# Fitting a nanobody to a putative pre-16S rRNA nuclease

The site on this putative bacterial pre-16S rRNA nuclease poses a mixed chemical problem. Its helices present hydrophobic side chains among charged ones, while an adjacent strand offers backbone groups for hydrogen bonding. A binder must cover the nonpolar surface without leaving buried polar groups unpaired.

Target sequence: MDRLMGLDVGDRTIGVAVSDLLMITAQGVTTIKRTNIKNDINELKKIIDEYKVTKIVAGLPKMLNGSVGIQGEKVLSFLEKLKKHVDLPIELEDERFTTSISERMLIDADVKRKKRKEVIDKLAAVHILSGYMQRIK

Starting nanobody (VHH): EVQLQESGGGLVQAGGSLRLSCAASGSTFSIIISGWYRQAPGKQREVVAVIIGTNGIFYVDSVKGRFTISRDNAKNTVYLQMNSLKPEDTAVYYCNVVLDDPDYTIEWGKGTLVTVSS

Residues are numbered sequentially along each chain, without an antibody numbering scheme. Every structure and effect described here comes from computation, not measurement.

In the starting model, the nanobody's CDR2 pairs with the target backbone at A26 and G28 and rests against target L123 and V126. CDR1 and CDR3 meet the helix bearing target I101 and M105, and framework residues reach target A109 and K112. Each variant is made from, and compared with, the best design so far, called the incumbent.

## Y104E

Predicted affinity class for Y104E, in CDR3: essentially unaltered. Like tyrosine, glutamate touches target I101 and forms a backbone hydrogen bond with target R104. It adds a salt bridge to that arginine, while the neighboring binder D103 loses its hydrogen bond to it. The changes may offset each other, and an exposed ion pair often gains little over solvation by water. The starting design remains the incumbent.

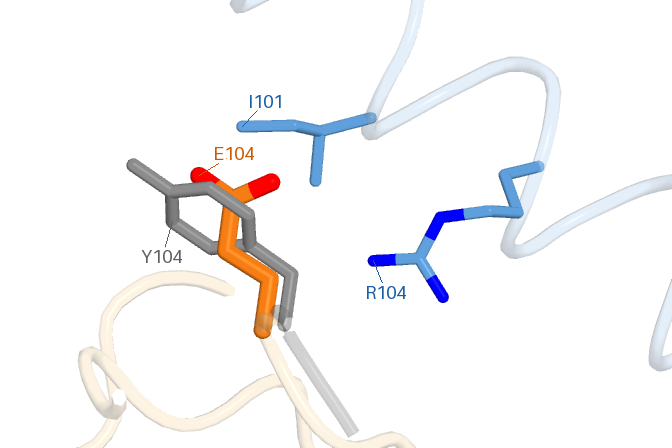
Y104E beside target I101 and R104, with the old side chain in gray, the new one in orange and target residues in blue. Each close-up shows one of several predicted models, with close polar atoms joined by dashes; the text follows the consensus of the predictions, so the two can differ.

## F58R

With F58R, in CDR2, predicted binding comes out far weaker than for the incumbent. The phenylalanine lies against target V119, K122 and L123, whereas the arginine variant has no reliable docked model. A positive charge probably suits neither the hydrophobic patch nor the nearby lysine. F58 stays.

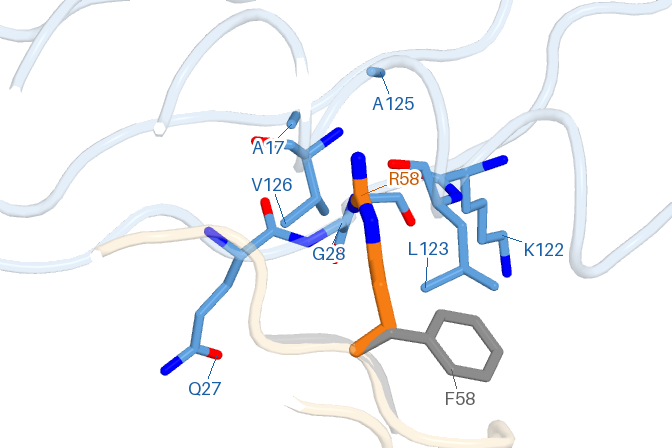
F58R laid onto the earlier design's pose, near target Q27, G28, K122, L123 and V126.

## I57H and F58Q

There is reason to expect that I57H with F58Q makes binding much weaker. In the incumbent, binder I57 pairs its backbone with target A26 and G28, and F58 covers the hydrophobic patch alongside. No dependable pose emerges for the variant. Two polar replacements may remove too much nonpolar surface from CDR2, although their effects cannot be separated. Both are discarded.

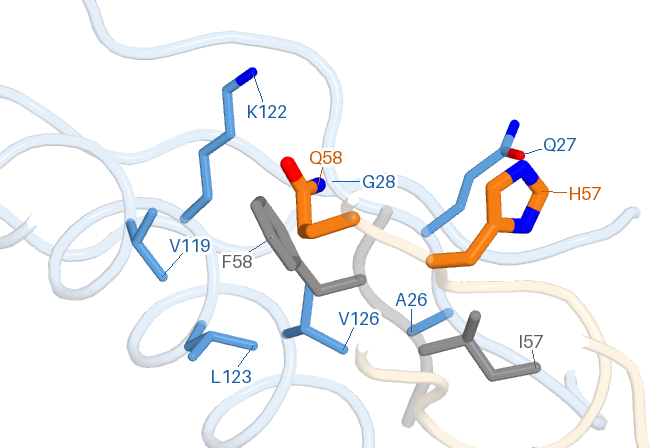
I57H and F58Q with target A26, Q27, G28, V119, K122 and L123.

## V50A

Predicted affinity class for V50A, in CDR2: severely compromised. Valine contacts target M105 and L123, and with alanine the model cannot place the binder confidently. Removing two methyl groups plausibly leaves a cavity where the nanobody meets these helices. Valine is retained.

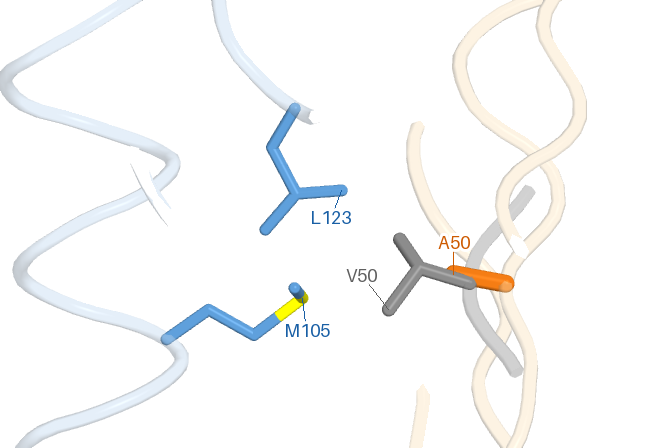
V50A with target M105 and L123.

## I57L

With I57L, computed binding comes out stronger than for the incumbent. Leucine preserves the backbone hydrogen bonds to target A26 and G28 and adds packing against target T25 and Q27. Binder N55 also gains a hydrogen bond to the backbone of target I24. Moving the side chain's branch point outward seems to let it lie better along the target strand. This variant becomes the incumbent.

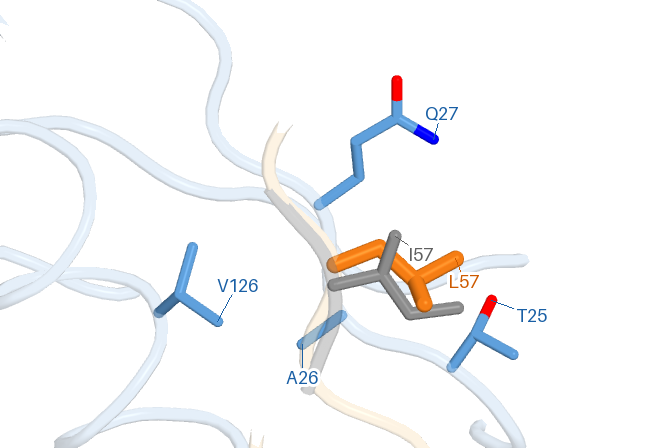
I57L with target T25, A26, Q27 and V126.

## I52W

The expectation for I52W, in CDR2, is much weaker binding. Isoleucine sits against target V126 and H127, but the tryptophan variant finds no convincing pose. The indole is probably too large for the space against this helix, even though it is hydrophobic. I52 is kept.

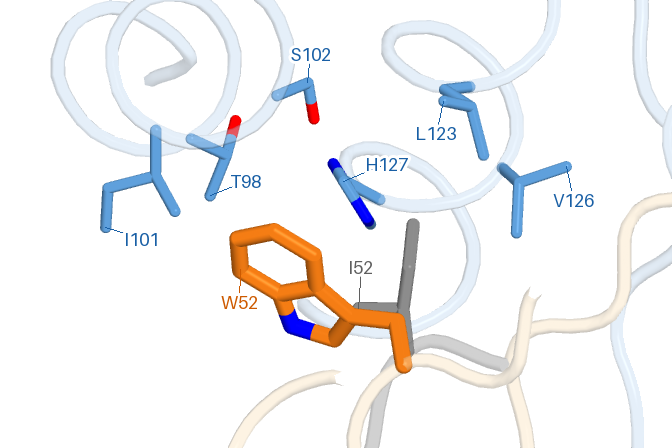
I52W among target I101, S102, L123, V126 and H127.

## N55W and Y104W

Predicted affinity class for N55W with Y104W: greatly compromised. Binder N55, in CDR2, hydrogen-bonds to target S130 and the backbones of I24 and A26, while binder Y104 contacts target I101 and R104. The double mutant yields no trustworthy complex. Replacing a small, well-paired amide with an indole is a plausible cause, but Y104W may contribute. Neither is adopted.

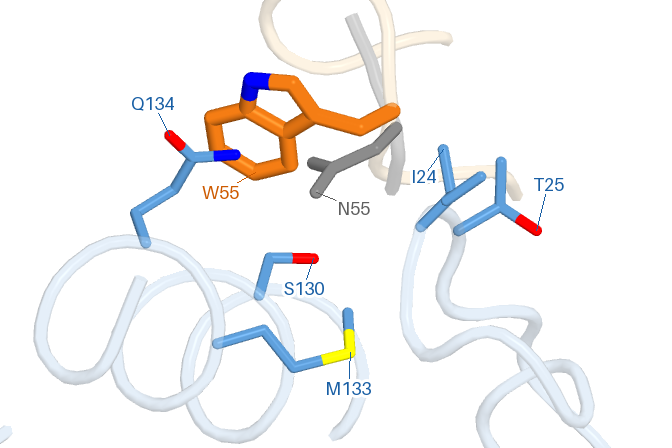
N55W with target I24, T25, S130, M133 and Q134.

## I33E

With I33E, in CDR1, predicted binding is about equal to the incumbent's. Glutamate keeps isoleucine's contacts with target I101 and M105, touches target S102, and hydrogen-bonds to both S102 and target H127. These bonds may only repay the cost of stripping water from a carboxylate. The incumbent keeps I33.

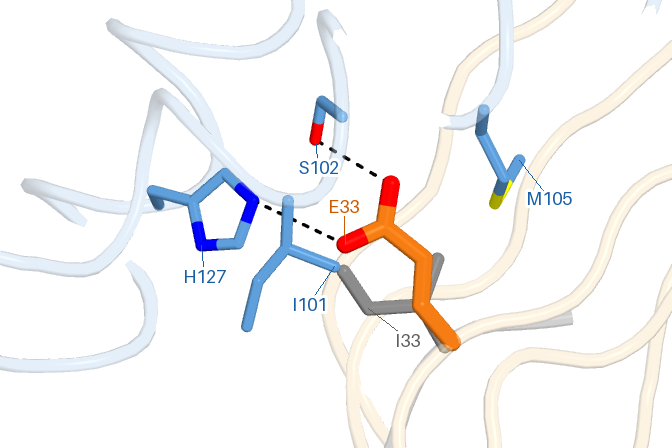
I33E with target I101, S102, M105 and H127.

## F58L and Y104K

There is reason to expect that F58L with Y104K strengthens binding. Leucine holds target K122 and L123 but loses V119 in this model, and lysine preserves tyrosine's contacts with target I101 and R104. Binder V47 gains target V111, and binder I52 gains target L123.

Target K122 loses both its salt bridge with binder D61 and its unfavorable proximity to binder K64, and binder D103 loses its hydrogen bond to target R104. A smaller hydrophobic residue at 58 may let the surfaces settle together differently, but neither mutation can be credited alone. Both enter the new incumbent.

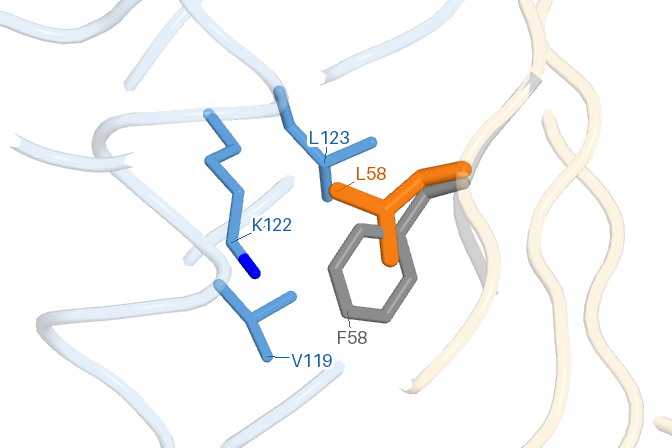
F58L with target V119, K122 and L123.

## G56R, L57V and Y59I

Predicted affinity class for G56R, L57V and Y59I together: heavily compromised. These CDR2 mutations change the segment that follows the target strand. Binder G56 grazes target A26, V126 and S130, L57 lies on target T25 and Q27, and Y59 also meets Q27. The variant has no credible pose. Arginine may crowd the space left by glycine, and the shorter side chains may give up packing. All three are set aside.

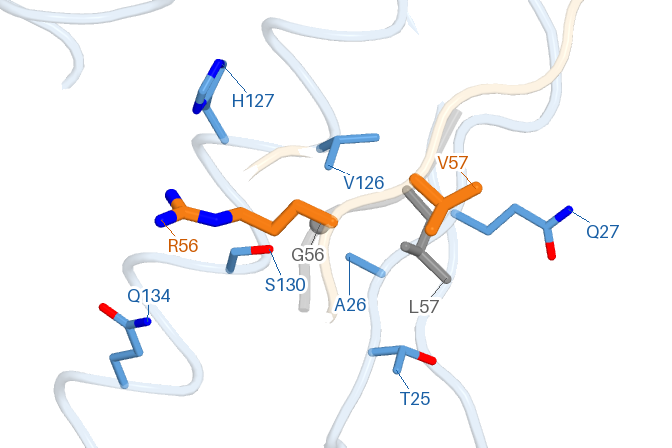
G56R and L57V with target T25, A26, Q27, V126 and S130.

## Y59P, N96W and K104E

With Y59P, N96W and K104E, modelled binding comes out far weaker. The original residues touch target Q27, M105, and I101 with R104, respectively, and the variant cannot be placed reliably. Glutamate at binder position 104 is tolerated in the starting design, so suspicion falls on the others. Proline could distort the CDR2 strand, and tryptophan at the base of CDR3 could crowd target M105. The incumbent stands.

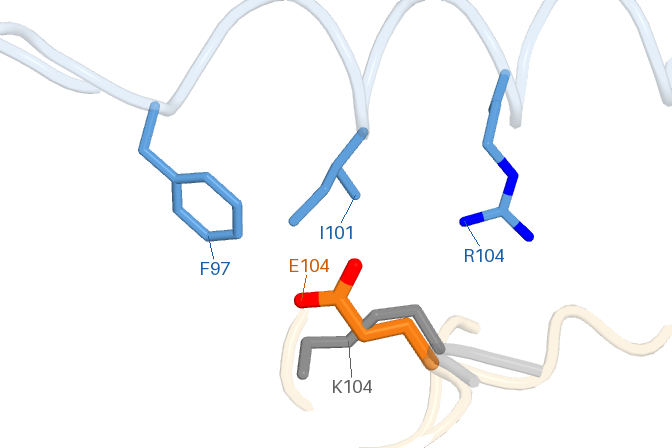
K104E laid onto the earlier design's pose, beside target F97, I101 and R104.

## L58G

L58G is expected to make binding much weaker. Leucine covers target K122 and L123, while the glycine variant lacks a well-defined pose. Glycine removes that cover and makes the backbone more flexible. Together with F58R, this suggests that the position needs a substantial nonpolar side chain. L58 remains.

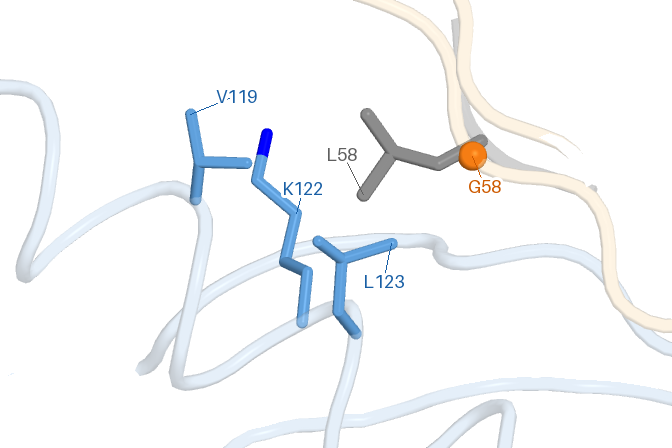
L58G with target V119, K122 and L123.

## I33E, L57F and I106L

Predicted affinity class for I33E, L57F and I106L together: improved. Glutamate again hydrogen-bonds to target S102 and H127. Phenylalanine keeps the backbone pairing and the contact with target T25, though not Q27. In CDR3, leucine adds target M105 to isoleucine's contacts with target R104 and D108.

Binder L58 gains target G28, while binder V50 and N96 lose M105 and binder Y37 loses target V111. Because I33E alone makes little difference in an earlier background, the gain may come from the other mutations or from the combination. All three pass into the new incumbent.

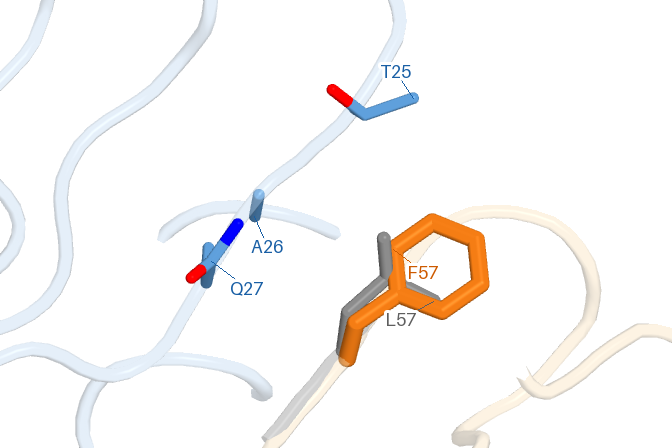
L57F with target T25, A26 and Q27.

## G56A and L106G

With G56A and L106G, predicted binding falls far below the incumbent's. Alanine grazes the same target residues as the glycine it replaces, but binder position 106 loses all steady contact with target R104, M105 and D108. Binder E33, I52 and L58 also lose some packing, despite gains by N55 and W108. The missing leucine is the likelier cause, although alanine could also strain the CDR2 turn. Neither is kept.

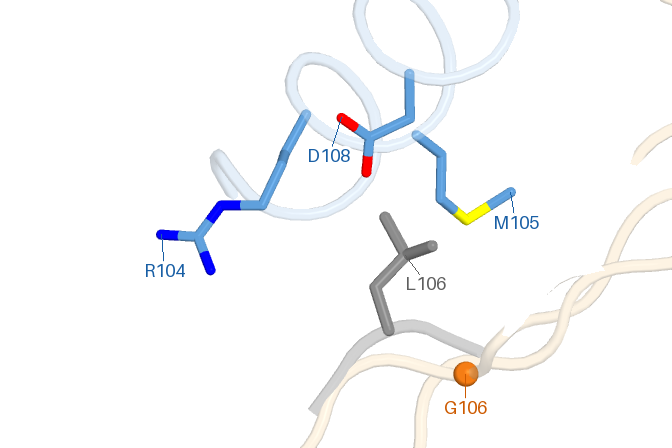
L106G with target R104, M105 and D108.

## E33D and L58F

There is reason to expect that E33D with L58F weakens binding greatly. Aspartate touches only target M105 and loses the hydrogen bonds to target S102 and H127. Phenylalanine keeps target V119, K122 and L123 but loses G28, and binder V47 shifts from target V111 to L106. The shorter acid may leave a charge at the interface without partners. However, L58F also reverses part of an earlier favorable pair, so responsibility remains uncertain. The incumbent is unchanged.

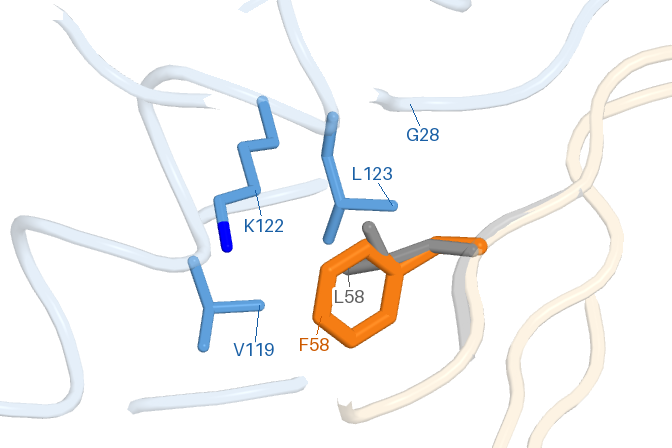
L58F with target G28, V119, K122 and L123.

## The resulting design

The best design carries I33E, I57F, F58L, Y104K and I106L relative to the start. Its predicted binding is far stronger, and the modelled interface is moderately confident.

Final sequence: EVQLQESGGGLVQAGGSLRLSCAASGSTFSIIESGWYRQAPGKQREVVAVIIGTNGFLYVDSVKGRFTISRDNAKNTVYLQMNSLKPEDTAVYYCNVVLDDPDKTLEWGKGTLVTVSS

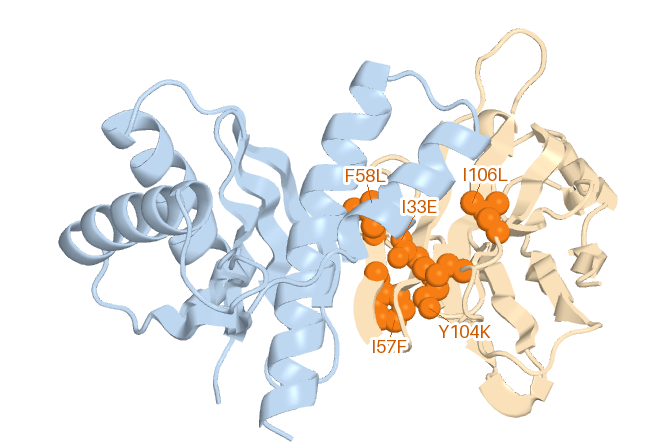
The whole final complex, with the target in pale blue, the binder in pale orange and the side chains that differ from the start as orange spheres.

## What this target asks of a binder

The predictions favor a closely fitted CDR2. Binder V50 and I52 supply medium-sized aliphatic side chains against target L123 and, for I52, V126 and H127. Position 58 needs hydrophobic bulk against target K122 and L123, with leucine in the best design. Position 57 pairs its backbone with target A26 and G28 and accommodates leucine or phenylalanine over T25. The best design also keeps N55 for its hydrogen bonds and glycine at 56, though neither is tested alone.

Toward the helix bearing target M105, the models favor retaining a hydrophobic side chain such as leucine at binder position 106. Position 33 accepts isoleucine or a glutamate long enough to reach target S102 and H127. Position 104 tolerates tyrosine, glutamate or lysine, consistent with a role that depends largely on its backbone.

The predictions disfavor alanine at 50, tryptophan at 52, and arginine or glycine at 58. Evidence from combined mutations also cautions against a bulky residue at 55, aspartate at 33 and glycine at 106. An added salt bridge or hydrogen bond does not by itself ensure stronger predicted binding.